Mutational analysis of an antibody Fv designed against a four helix bundle protein

The starting design was a 224-residue antibody Fv modelled against the helical surface of a four helix bundle protein from candidate phyla bacteria. All structures described here, and all gains, losses and neutral effects, were estimated by computation rather than measured.

Target sequence: MQNRQIKNLQMSRHPIHLRSYKFTLSVVELAKSIRVDTINRSLVSQMIRSGTSVSANLQEADAGISRKDFINKITISLKEARETIYWLTLLKDSNYIALDRWQAIVSEGDEIARILAQIKINSQRQAVK

Starting design: VH: QVQLLESGAVLARPGTSVKISCKASGFTITYFAMHWVKQRPGQGLEWIGGNKLSLGITMYDPKFQGRVTITADTSTSTVFMELSSLRSEDTAVYYCAREFKSSLDYWGQGTLVTVSS VL: DIQMTQSPSSLSASVGDRVTITCKASQDISGFLSWYQQKPEKAPKSLIYYADNLRDGVPSRFSGSGSGTDYTLTISSLQPEDFATYYCLQSLNYPLTFGGGTKVEIK

Predicted structure:
């Protein structure tokens, strides 16, 4: 599933799909680098869940059968991007993530959130007509 | 410690060009969009353009189209703005600023450009 | 282009007053709005990002609110060091656009 569908997504999709997938990979790779302990286990789990949901909900948006369903999935993806930035920041402030790693990932997460917001707003305008 | 240090004030004649530098320290400039903002005396803030090196993207406000060039040198952590065909309305302070979390979180001290005839 | 209409353009207030400044965007900007303080002959200073997130080191008397097109900066109890010009910035779409500014003067 992953390799074939990921390549198909890249070849046939809007650039946001590629960027959100790469962002998801960055979150997963960061999670692999964190030494998990009894304090941070749930925080790391939340970061992984929210970070992977960004790309997953964006993929589900393309499978939607209506504009309303599309807008809903984009809205969820946007919410997950903002939540991922929150967990990343909490882990950085708790000294579990290096500053430069945090800056790089959050900068990309913020760009993804802006693009998702643009897509949502544009789709809502079309729905109103 | 994040710092943006701009080059010194410039006195220029109309029709000439000016190139302002913004040296960054305390962060890796390729992770951030770097922006330039103009402020005429007694006036508000006006965005000129920005550059995000990691994406190979440079954006300009159409009002400055054809007269502004924003570049960067990663080896010296320096961003540049060149403004050509100077006019009297280009007399202003020019700020560089770093974008993080969709806001301009750190600013240079500003470079005064005075265009006099 | 997204236009930002900031009001009022100026106001006079006393120390201890509650001050409210508004920015209205010409379209939904989904909370991609930030607030800046600028004192004479100084660079702007970032106060608030994402509409309502207070930047580290900014006093808690500053707060932001709003969504969609309508955003507000509030200073709950004005202090002497708060007399300055305030700007909003939308950062959803290029070109980035500032509000016209609000000068807060001592009464």
């Amino acid at each position: 599933m992953q390799n074939r569908q990921i390549k198909n997504l890249q070849m046939s999709r809007h650039p946001i799909h590629l960027r959100s997938y790469k962002f998801t990979l960055s979150v997963v790779e960061l999670a692999k680098s964190i030494r998990v302990d009894t304090i941070n286990r749930s925080l790391v789990s939340q970061m992984i869940r929210s970070g992977t949901s960004v790309s997953a909900n964006l993929q589900e948006a393309d499978a939607g059968i209506s504009r309303k369903d599309f807008i809903n999935k984009i809205t969820i993806s946007l919410k997950e991007a903002r939540e991922t930035i929150y967990w990343l920041t909490l882990l950085k402030d708790s000294n579990y993530i290096a500053l430069d790693r945090w800056q790089a990932i959050v900068s990309e997460g913020d760009e993804i959130a802006r693009i998702l917001a643009q897509i949502k707003i544009n789709s809502q305008r079309q729905a109103v007509k | 410690q994040v710092q943006l240090l701009e080059s010194g004030a410039v006195l220029a004649r109309p029709g000439t060009s000016v190139k302002i530098s913004c040296k960054a320290s305390g962060f890796t400039i390729t992770y951030f969009a770097m922006h330039w903002v103009k402020q005429r005396p007694g006036q508000g803030l006006e965005w000129i353009g920005g550059n995000k090196l990691s994406l190979g993207i440079t954006m300009y406000d159409p009002k400055f189209q054809g007269r502004v060039t924003i570049t960067a040198d990663t080896s010296t952590s320096t961003v540049f703005m060149e403004l050509s065909s100077l006019r009297s309305e280009d007399t202003a302070v020019y700020y560089c600023a770093r974008e993080f979390k969709s806001s301009l979180d750190y600013w240079g001290q500003g470079t005064l450009v005075t265009v006099s005839s | 282009d997204i236009q930002m209409t900031q009001s009022p353009s100026s106001l006079s207030a006393s120390v201890g007053d509650r001050v409210t400044i508004t920015c209205k965007a010409s379209q939904d900007i989904s909370g991609f709005l930030s607030w800046y303080q600028q004192k004479p002959e100084k660079a702007p200073k970032s106060l608030i990002y994402y509409a309502d997130n207070l930047r580290d080191g900014v006093p808690s008397r500053f707060s932001g609110s709003g969504s969609g097109t309508d955003y507000t900066l509030t200073i709950s109890s004005l202090q002497p060091e708060d007399f300055a010009t305030y700007y909003c910035l939308q950062s959803l779409n290029y070109p980035l656009t500032f509000g016209g500014g609000t000068k807060v003067e001592i009464k």

Residues were numbered sequentially along each chain, not by an antibody scheme. Heavy F100, in CDR-H3, lay against target W102, Q103 and V106, with CDR-H1 alongside. Heavy S102 and light Y50 hydrogen-bonded to target D110, and heavy K52 formed a salt bridge with target E111. CDR-L1 and CDR-L3 covered the stretch from target A113 to R125. Each design was made from, and compared with, the best one so far, termed the baseline.

Design 1 carried heavy F100R, replacing the CDR-H3 ring that rested on target W102, Q103 and V106. With this mutation, the predicted hold on the target loosened, and the baseline was kept. Arginine still touched W102 and hydrogen-bonded to target T89, but left Q103 and V106, while light Y50 lost its bond to target D110. A charged, flexible side chain probably covered this largely nonpolar patch less well than a ring.

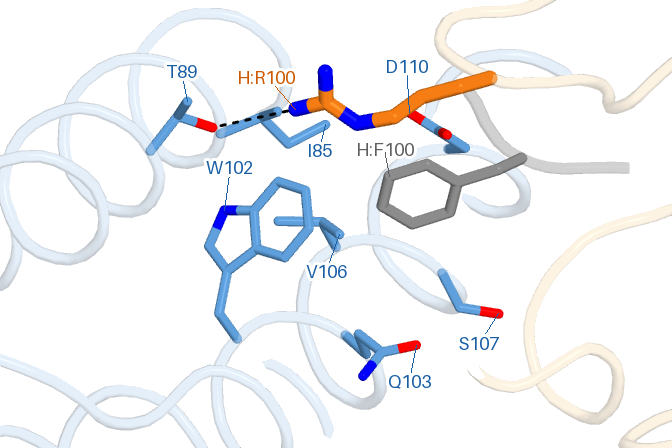
Heavy F100R near target T89, W102, Q103 and V106, with the old side chain in gray, the new one in orange and target residues in blue. The close-ups each come from a single predicted structure, whose polar contacts are dashed; a bond that most other predictions lack is treated as absent in the text.

Design 2 combined heavy S102D in CDR-H3 with light L92M in CDR-L3. The serine had hydrogen-bonded to target D110, and the leucine had contacted target Q118. Much weaker binding was computed for the pair, which was discarded. The binder could not be placed reliably, so no new contacts could be assigned. Repulsion between the new aspartate and D110 was a plausible cause, although neither mutation was tested alone.

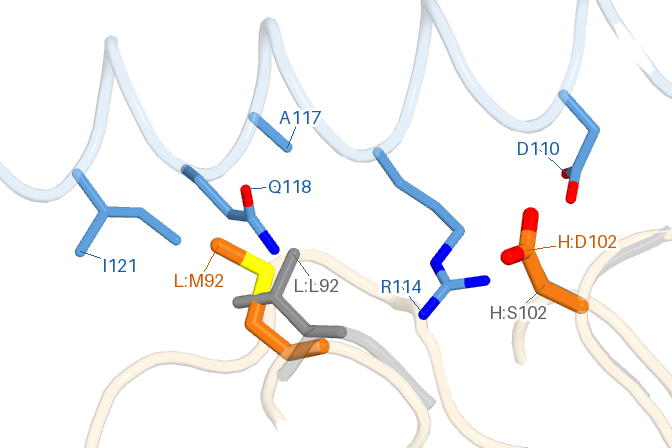
Heavy S102D and light L92M, superimposed on the baseline pose, near target D110, R114 and Q118.

Design 3 introduced heavy F32L in CDR-H1, where phenylalanine had leaned on target Q103. The prediction was that this may render the binder more potent at binding the target, and it became the baseline. Leucine kept the Q103 contact, and light N93 gained packing against target Q118. The smaller side chain may have let the Fv settle more comfortably, but the local contacts did not explain the gain.

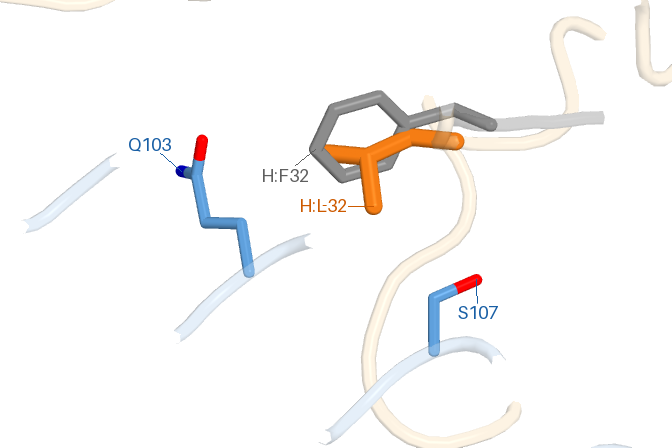
Heavy F32L beside target Q103 and S107.

Design 4 paired the reversion heavy L32F with heavy F100M. The leucine had touched target Q103, and the phenylalanine target W102, Q103 and V106. In silico, the combination lowered affinity, so it was not retained. The restored ring still met Q103, whereas methionine reached only W102 and V106, and several light-chain contacts shifted. Undoing the previous gain probably contributed, leaving the effect of methionine itself uncertain.

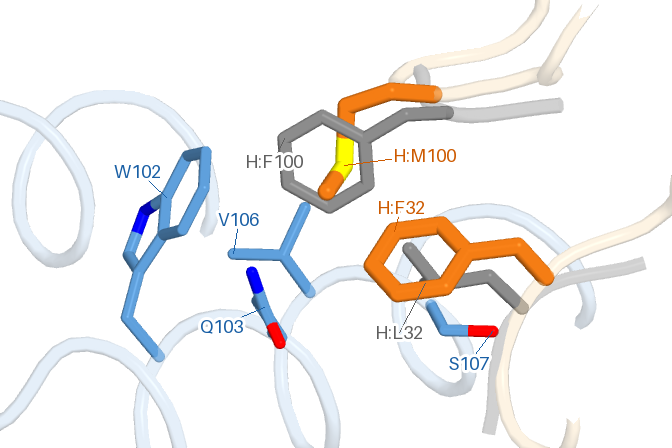
Heavy L32F and F100M with target W102, Q103, V106 and S107.

Design 5 carried light N93S in CDR-L3, shortening an asparagine that both hydrogen-bonded to and lay against target Q118. With serine, the modelled hold on the target was essentially unchanged, and the baseline stood. The new residue only grazed Q118, suggesting that the asparagine's contacts added little, as is common for polar groups that water can satisfy equally well.

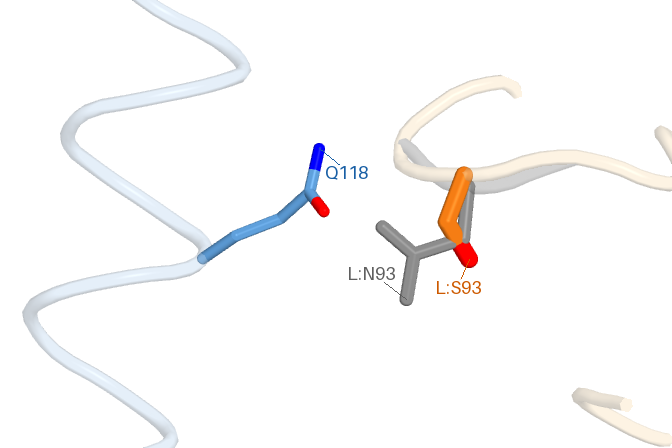
Light N93S beside target Q118, with the baseline binder superimposed on the new pose.

Design 6 joined heavy S102W to light F32L in CDR-L1. In the baseline, the serine bonded to target D110 and R114, and the phenylalanine spanned target R82, A113, R114 and A117. The computation gave far weaker binding, and both mutations were dropped. No dependable binding arrangement emerged. Tryptophan may have crowded a small polar site, and leucine may have left a broad surface partly uncovered, but these effects could not be separated.

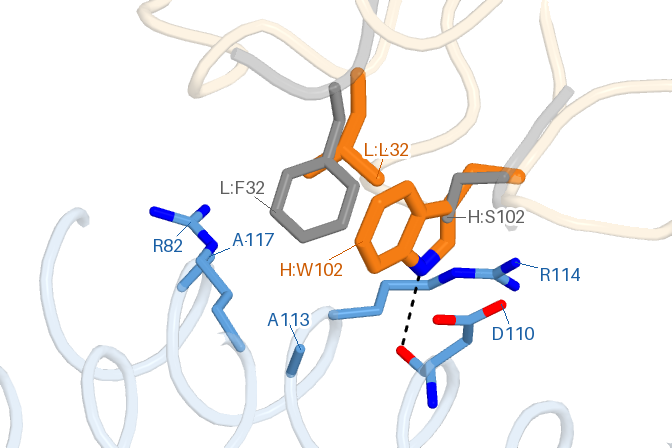
Heavy S102W and light F32L among target R82, D110, A113, R114 and A117.

Design 7 tested light Y50M in CDR-L2, where tyrosine had rested against target D110 and hydrogen-bonded to it. Relative to the baseline, which was retained, the mutant was predicted to be less potent at binding. Methionine made only marginal contact with target R82. Heavy S102 also lost its bonds to D110, although the heavy K101 backbone gained one. The likely deficit was the tyrosine's ring and hydroxyl, which together suited the carboxylate.

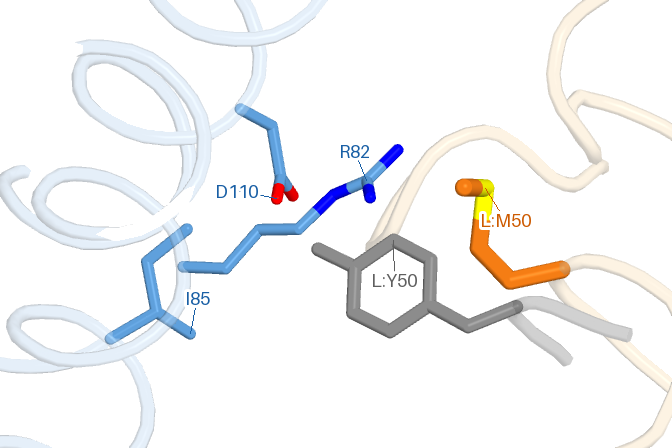
Light Y50M near target R82, I85 and D110.

Design 8 replaced the same partner of target D110 through light Y50S. In silico, this mutation reduced affinity, and tyrosine stayed. Serine made no persistent target contact, and heavy L55 lost its packing against target E111. Taken with the methionine result, this suggested that the position needed both a hydrogen-bond donor and the length to deliver it.

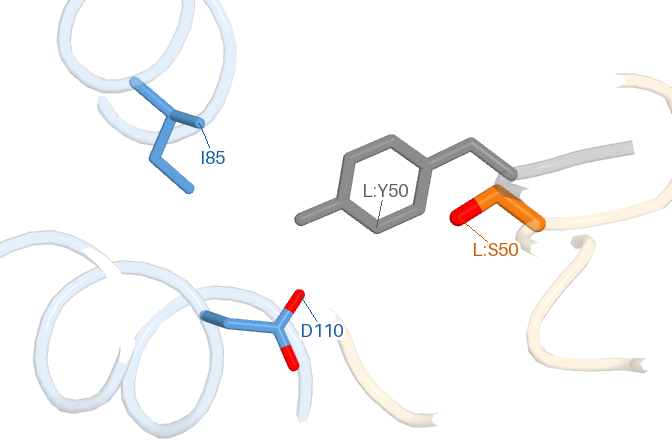
Light Y50S near target I85 and D110.

Design 9 carried heavy L55I in CDR-H2, at a leucine lying against target R19 and E111. With the isomer, the predicted grip on the target stayed about the same, and the mutation was not adopted. Isoleucine merely brushed R19, E108 and E111. Heavy K52 gained a salt bridge to target E108, while light S30 and L92 lost backbone hydrogen bonds, so gains and losses may have cancelled.

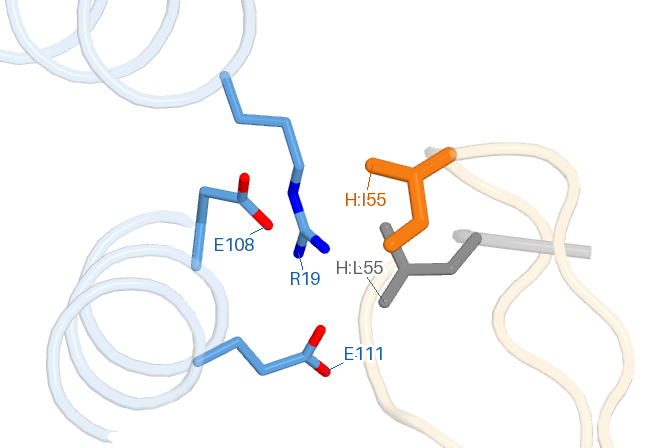
Heavy L55I with target R19, E108 and E111.

Design 10 introduced light L92F, enlarging a residue that touched target R114 and Q118 and bonded to the latter through its backbone. Weaker binding was computed, and leucine was kept. The ring preserved the Q118 contacts and reached target A117 and I121 but left R114, and light Q27 lost its hydrogen bond to target R125. The added bulk perhaps displaced neighbouring contacts worth more than the new ones.

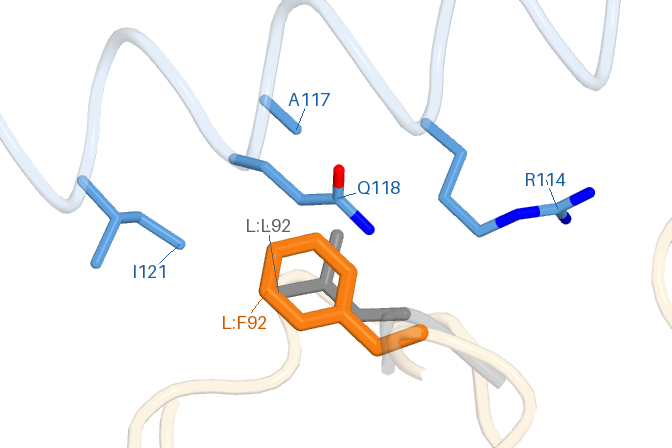
Light L92F beside target R114, A117, Q118 and I121.

Design 11 combined heavy L32D with heavy R98I at the base of CDR-H3. The leucine had sat against target Q103, which the arginine only skimmed. The pair was predicted to render the binder far less potent at binding and was rejected. The modelled placement was too uncertain to interpret. Putting charge into a packed position or removing an arginine that may support the loop could each have been responsible.

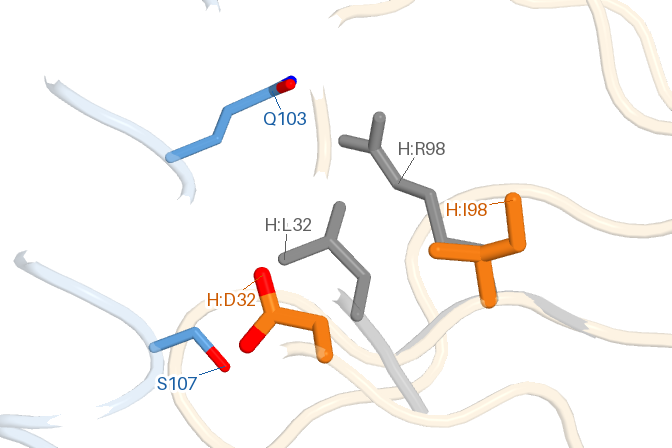
Heavy L32D and R98I, superimposed on the baseline pose, near target Q103 and S107.

Design 12 tested heavy K52H in CDR-H2, where lysine had hydrogen-bonded to target S107 and formed a salt bridge with target E111. In silico, affinity fell, leaving the baseline in place. Histidine kept the S107 bond but no longer engaged E111. Being shorter and mostly neutral, it was probably a poor substitute for lysine opposite an acid.

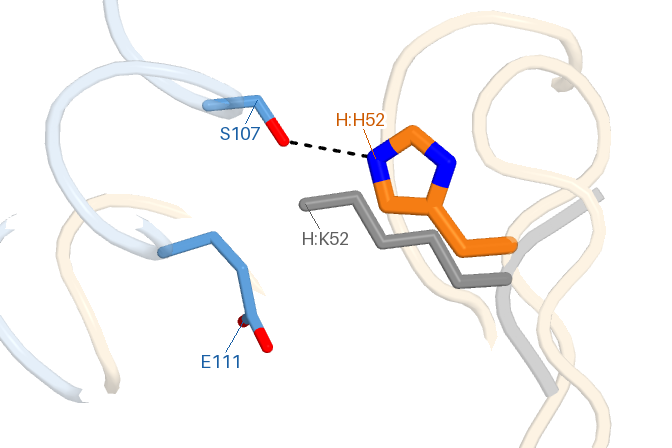
Heavy K52H with target S107 and E111.

Design 13 paired heavy K52N, at that same partner of target S107 and E111, with light S91D, at a CDR-L3 serine whose backbone bonded to target R114. With both mutations, the predicted hold loosened greatly, and neither was kept. Aspartate added a salt bridge to R114, but asparagine scarcely reached S107 or E111, and heavy S102 lost its bonds to target D110 and R114. The new ion pair apparently could not offset these losses, though the share of each mutation was unresolved.

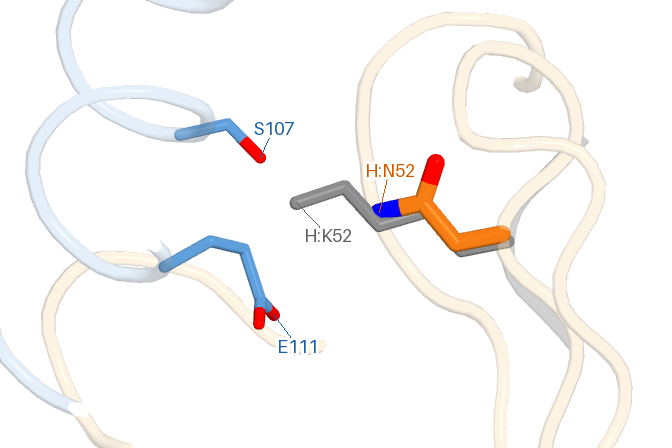
Heavy K52N with target S107 and E111.

Design 14 carried heavy F27S in CDR-H1 and heavy K101R in CDR-H3. The phenylalanine had lightly touched target Q103, while the lysine had bonded to target T89 and lain against target V106. Tighter binding was computed for the pair, and it became the baseline. Serine had no lasting target contact. Arginine gave up T89, kept V106 and formed a salt bridge with target D110, while heavy S102 lost its bond to target R114. The new ion pair was a plausible source of the gain, but a contribution from F27S could not be excluded.

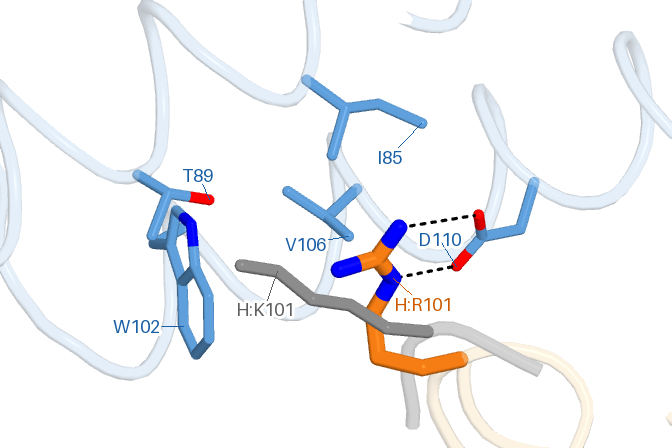
Heavy K101R among target I85, T89, W102, V106 and D110.

Design 14 was the best overall, carrying heavy F27S, F32L and K101R. It was predicted to bind far better than the starting design, and its interface was modelled with confidence.

Final design: VH: QVQLLESGAVLARPGTSVKISCKASGSTITYLAMHWVKQRPGQGLEWIGGNKLSLGITMYDPKFQGRVTITADTSTSTVFMELSSLRSEDTAVYYCAREFRSSLDYWGQGTLVTVSS VL: DIQMTQSPSSLSASVGDRVTITCKASQDISGFLSWYQQKPEKAPKSLIYYADNLRDGVPSRFSGSGSGTDYTLTISSLQPEDFATYYCLQSLNYPLTFGGGTKVEIK

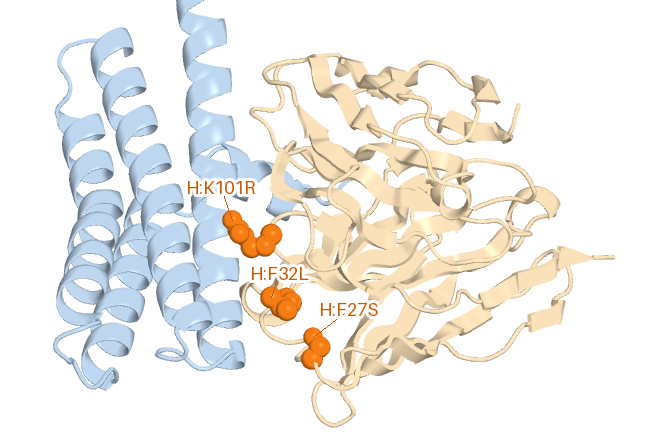
The final complex, with the target in pale blue, the binder in pale orange and side chains that differ from the start as orange spheres.

Overall, the predictions favored meeting target D110 and E111 with positive charges and hydrogen-bond donors: lysine at heavy 52, tyrosine at light 50 and arginine at heavy 101, the last tested only alongside serine at heavy 27. They also favored phenylalanine at heavy 100 over the target W102 and V106 patch, and leucine rather than phenylalanine at heavy 32 and light 92. A small polar serine at heavy 102 and an aromatic ring at light 32 appeared worth preserving, on the evidence of paired mutations only, whereas light 93 and heavy 55 tolerated conservative changes. The predictions disfavored removing the partners of D110 or E111, and every design that added an aspartate fared much worse, although each also carried a second mutation.